Target, a bacterial cyclase: MTASFTEVTRAVCTPEELFDLSLSIDTHLESMAHSGERAVGGVTSGAIGLGESVTWRARHFGVVWKMTSRITDLDRPHRFVDEQVRGPFRSFHHEHRFERTGDVTVMTDTVTLRSPLLGWIVEPLLLRPYLQRLIRTRNTVLVDTLAHRRSDPAA

Starting nanobody: DVQLVESGGGLVQPGGSLRLSCAASGFTSSAFIMGWFRQAPGKEREFIGAIFVADGNTFYAVSEKGRFTISRDNSKNTLYLQMNSLRPEDTAVYYCAAGSYNDEDGRLEVYWGQGTLVTVSS

All structures and binding outcomes here are computer predictions, not measurements.

## Trial 1

Problem: True or false: compared with the reference (the best design so far), the binder's CDR3 mutations G99→A and D105→T change binding very little.

Solution: True, as predicted, so neither is kept. The added methyl of A99 rests against target W120, which glycine only grazes, and T105 makes a backbone hydrogen bond with target R86. Extra contacts need not improve a design.

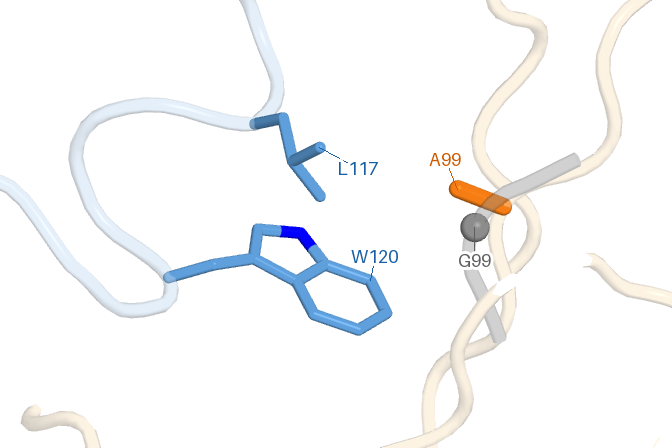
G99→A near target L117 and W120, with the old residue gray, the new one orange and the target blue. Here and below, any dashes link polar atoms that lie close in one sampled model; the text counts only contacts that most of the models share.

## Trial 2

Problem: Do F32→S in CDR1 and L108→D in CDR3 make this binder stickier?

Solution: No, it is predicted to be far less sticky, and both are dropped. In the reference, F32 lies against target V63, W65 and L117, and L108 against target W65, P88, P116 and L117. The variant cannot be placed reliably, but polar side chains probably suit this hydrophobic patch poorly.

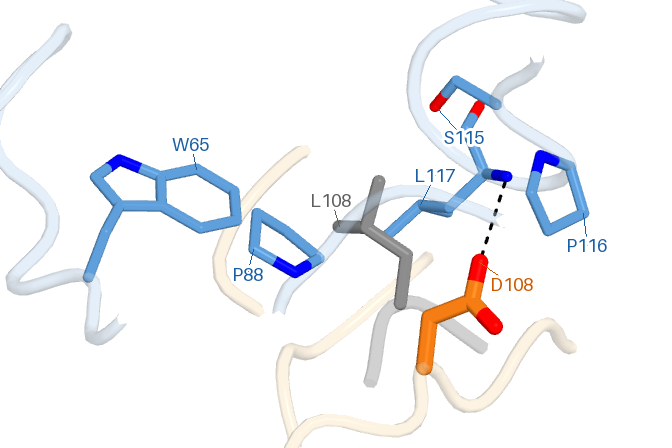
L108→D with target W65, P88, P116 and L117.

## Trial 3

Problem: Suppose G35→W in CDR1 and V110→M in CDR3 are introduced. What happens to binding?

Solution: It is expected to weaken greatly, so the reference stands. G35 skims target W120, while V110 contacts target P116 and W120. Tryptophan may be too bulky for the glycine's place, though the variant has no dependable bound structure to confirm this.

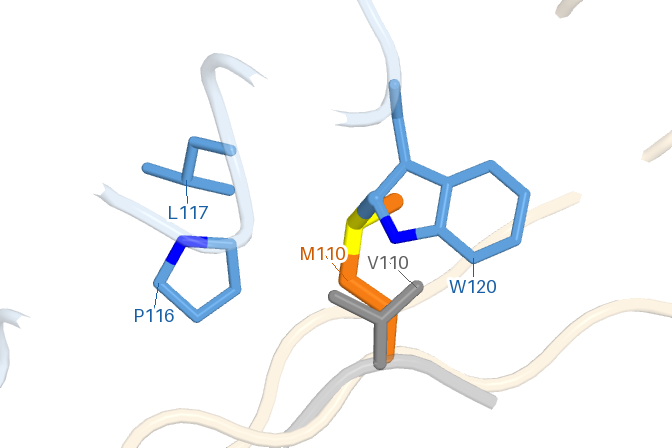
V110→M with target P116, L117 and W120.

## Trial 4

Problem: The CDR3 mutations A98→L and L108→I make a better binder than the reference. Agree or disagree?

Solution: Agree, it is predicted to bind better and becomes the reference. I108 keeps leucine's hydrophobic contacts with target W65, P88, P116 and L117, while L98 loses alanine's faint touch on target W120. These contacts do not explain the gain.

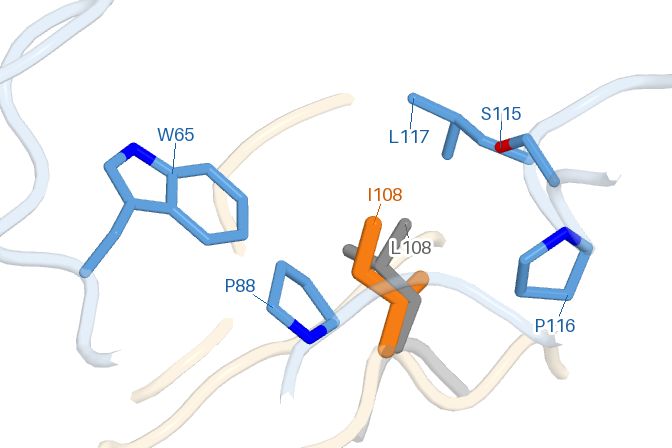
L108→I with target W65, P88, P116 and L117.

## Trial 5

Problem: How do F32→M and I33→V in CDR1 affect complex formation?

Solution: It is predicted to be disfavored, and neither is kept. M32 retains target V63 and W65 but loses L117, although V33 sits more firmly on that leucine than isoleucine does. A flat aromatic ring may fit here better than flexible methionine.

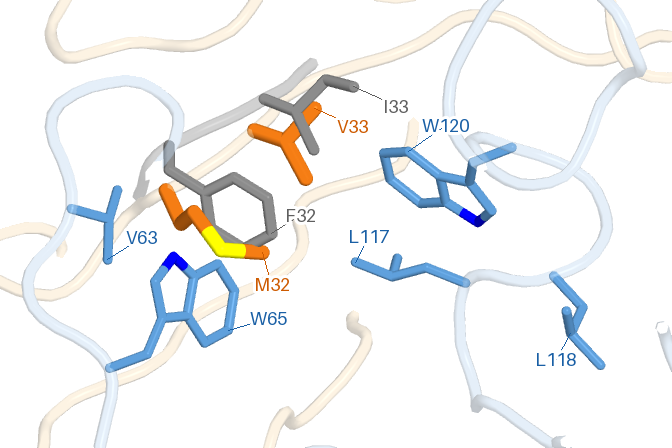
F32→M and I33→V with target V63, W65, L117 and W120.

## Trial 6

Problem: How do D105→T and G106→I in CDR3 change binding?

Solution: They leave predicted binding about as is, and the reference stays. T105 loses a light touch on target R86. I106 lies against target K66, R86 and G87, where glycine offers little contact, yet the added hydrophobic bulk brings no evident benefit.

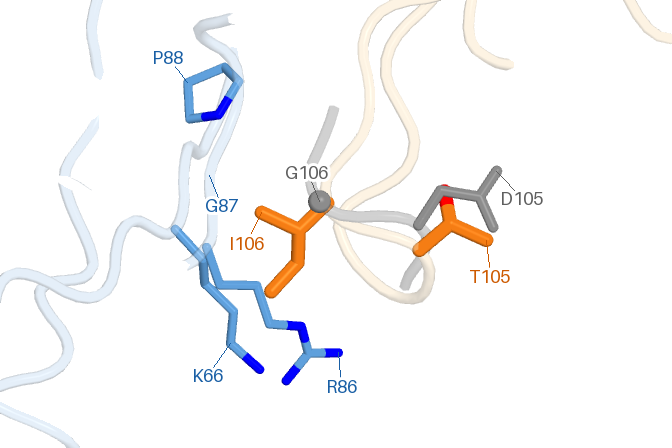
G106→I and D105→T with target K66, R86, G87 and P88.

## Trial 7

Problem: True or false: S30→N in CDR1 and G106→D in CDR3 change binding very little.

Solution: False; predicted binding improves, and both carry forward. D106 meets target K66, R86 and G87 and forms a salt bridge with R86, while N30 just reaches target V63. Placing an acid beside these basic residues plausibly helps, even as binder F32 loses target V63 and binder Y101 loses target P88.

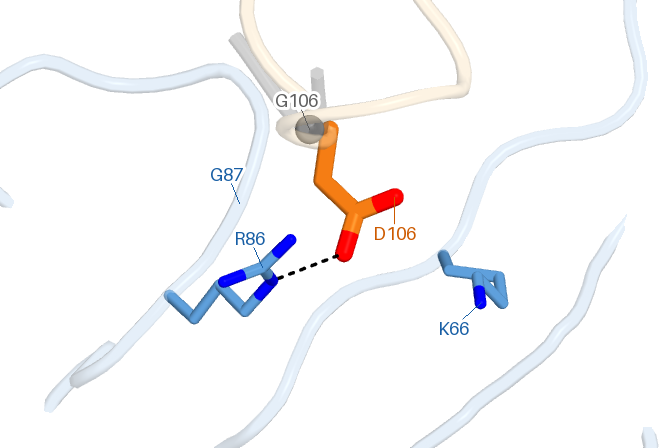
G106→D with target K66, R86 and G87.

## Trial 8

Problem: Do L98→A and D106→G in CDR3 make this binder stickier?

Solution: No, it is modelled as less sticky, so L98 and D106 stay. Either residue at 98 only brushes target W120. Glycine gives up the packing and salt bridge at target R86, the likelier cause, although binder F32 regains target V63.

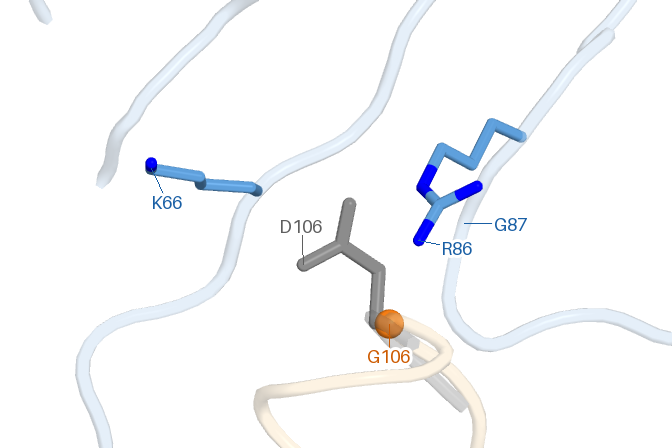
D106→G with target K66, R86 and G87.

## Trial 9

Problem: Suppose G99→A and E104→R are introduced into CDR3. What happens to binding?

Solution: Little change is expected, and neither is kept. A99 only grazes target L117 and W120. R104 preserves the backbone hydrogen bond to target R86, which may be why reversing the side chain's charge is tolerated.

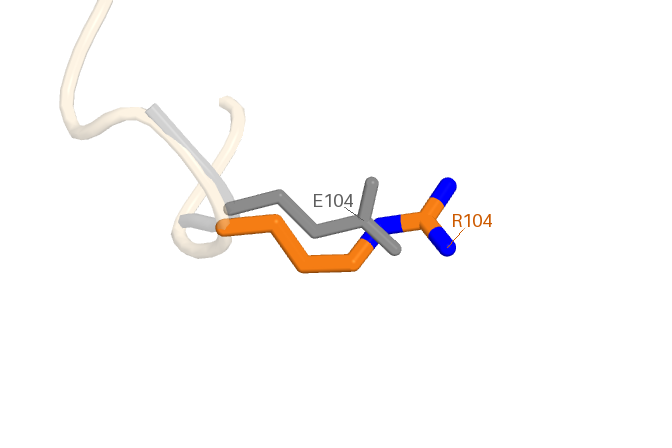
E104→R, with no target residue near enough to draw.

## Trial 10

Problem: A31→I in CDR1 and D105→T in CDR3 make a better binder. Agree or disagree?

Solution: Disagree; predicted binding is about equal, and the reference holds. I31 loses a slight contact with target V63, and T105, like aspartate, only skims target R86. Both positions seem peripheral. Binder V110 gains contact with target P116, to no clear advantage.

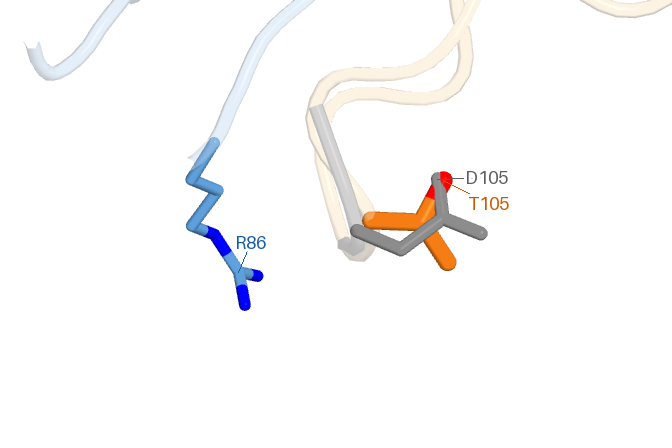
D105→T with target R86.

## Trial 11

Problem: How do G35→P in CDR1 and L98→I in CDR3 affect complex formation?

Solution: It is predicted to be essentially unaffected, and neither is adopted. Both positions lose their marginal contact with target W120. Binder A97 also loses its packing there, while binder F32 gains target F61, perhaps in compensation.

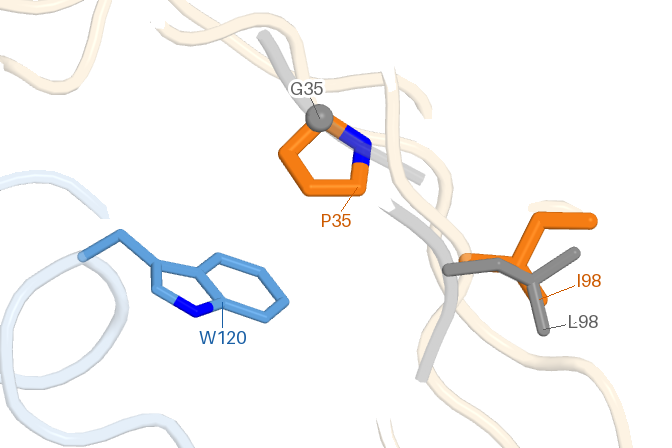
G35→P and L98→I with target W120.

## Trial 12

Problem: Briefly, how do F32→L in CDR1 and A97→W in CDR3 change binding?

Solution: They sharply erode predicted binding and are discarded. L32 keeps target W65 but trades L117 for V63. W97 reaches target I121 as well as W120, while binder I33 shifts from target W120 to L117. Crowding around W120, loss of the ring at binder position 32, or both could be responsible.

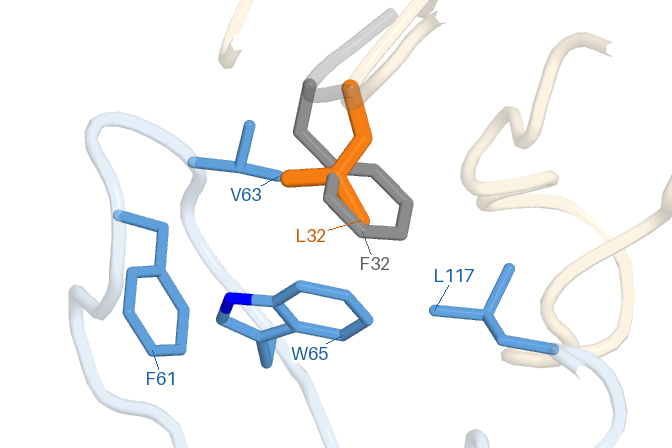
F32→L with target F61, V63, W65 and L117.

## Trial 13

Problem: True or false: F52→T in CDR2 and S100→A in CDR3 change binding very little.

Solution: False; computed binding improves, giving a new reference. The smaller T52 keeps target L126 and lets go of target F61, while neither residue at 100 holds a stable target contact. The contacts leave the improvement unexplained.

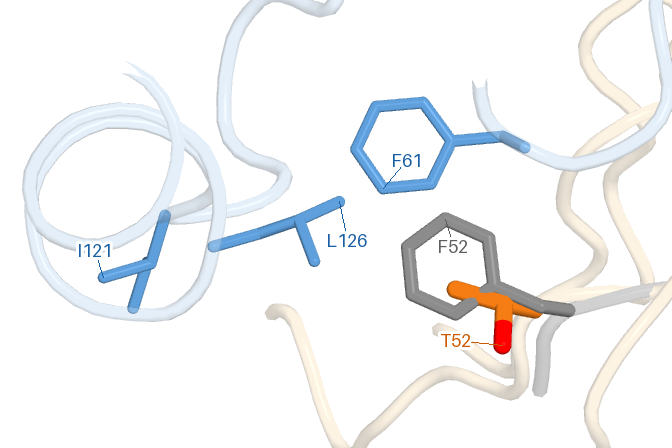
F52→T with target F61, I121 and L126.

## Trial 14

Problem: Do D105→T and D106→F in CDR3 make this binder stickier?

Solution: No, it is predicted to be about equally sticky, so both aspartates stay. T105 still only brushes target R86. F106 loses the salt bridge but spreads across target T55, K66, R86 and G87, suggesting that broader packing can stand in for charge pairing.

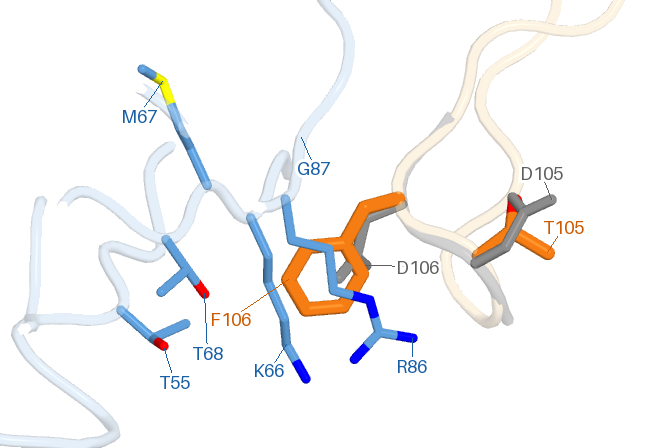
D106→F and D105→T with target T55, K66, R86 and G87.

## Trial 15

Problem: Suppose F59→I in CDR2 and Y101→D in CDR3 are introduced. What happens to binding?

Solution: It is expected to weaken severely, and both are rejected. In the reference, F59 covers the target's helical V122, L125 and L126. Y101 lies on target strand residues V63 and W65 and hydrogen-bonds to the backbone of target K66. The variant's placement is uncertain, but these nonpolar surfaces probably need one or both rings.

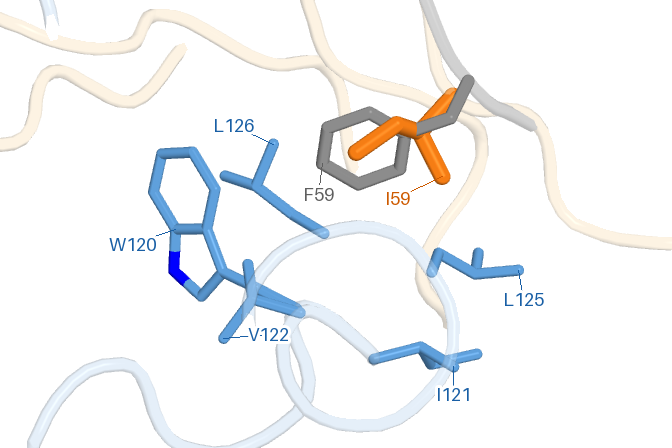
F59→I, overlaid on the reference's pose, with target V122, L125 and L126.

## Trial 16

Problem: L98→S and V110→Y in CDR3 make a better binder. Agree or disagree?

Solution: Disagree; it is predicted to bind worse, and the reference remains. S98 loses a faint contact with target W120. Y110 presses on target P116 and L117, where valine makes little contact, but binder I108 loses L117. The larger ring may displace a useful neighbor.

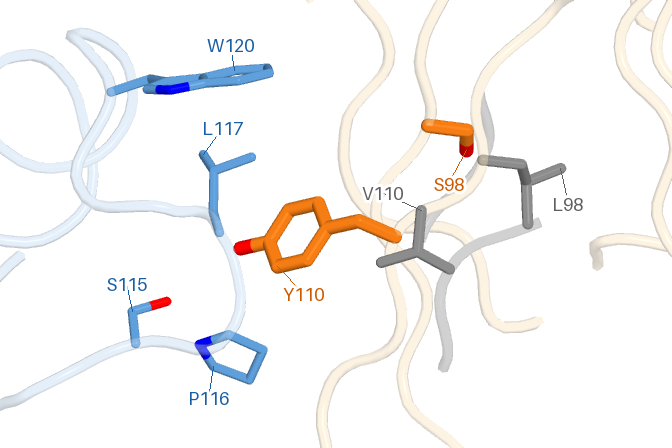
V110→Y and L98→S with target P116, L117 and W120.

## What this target wants

The best design carries S30→N, F52→T, A98→L, S100→A, G106→D and L108→I, and is predicted to bind far better than the start, with a confidently modelled interface.

Final nanobody: DVQLVESGGGLVQPGGSLRLSCAASGFTSNAFIMGWFRQAPGKEREFIGAITVADGNTFYAVSEKGRFTISRDNSKNTLYLQMNSLRPEDTAVYYCALGAYNDEDDRIEVYWGQGTLVTVSS

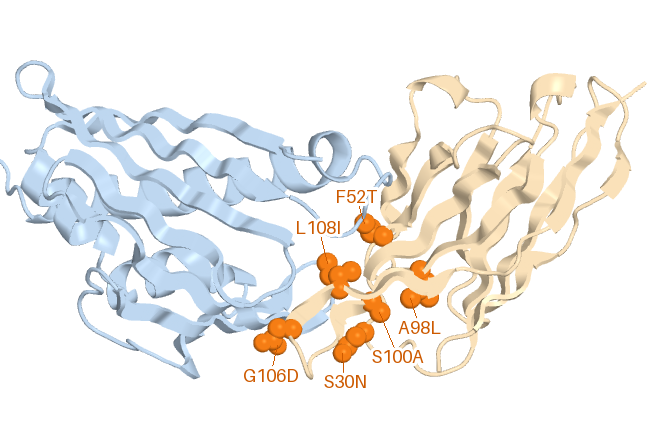
The final complex, target pale blue and binder pale orange, with mutated side chains as orange spheres.

Because the mutations come in pairs, preferences at single positions are inferences. The predictions favor a largely hydrophobic interface: aromatic F32 and Y101 with aliphatic I108 around target W65, and aromatic F59 on the target helix, beside a smaller residue such as threonine at 52. Binder I33, A50, A97 and framework F37 and F47 surround the target loop residue W120.

At the polar edge, they favor aspartate at binder position 106, facing target K66 and R86, though phenylalanine does about as well. Binder positions 104 and 105 tolerate the changes tried. The predictions argue against replacing the rings at binder positions 32, 59 and 101, putting a charge at 108, or adding large side chains at 35, 97 and 110.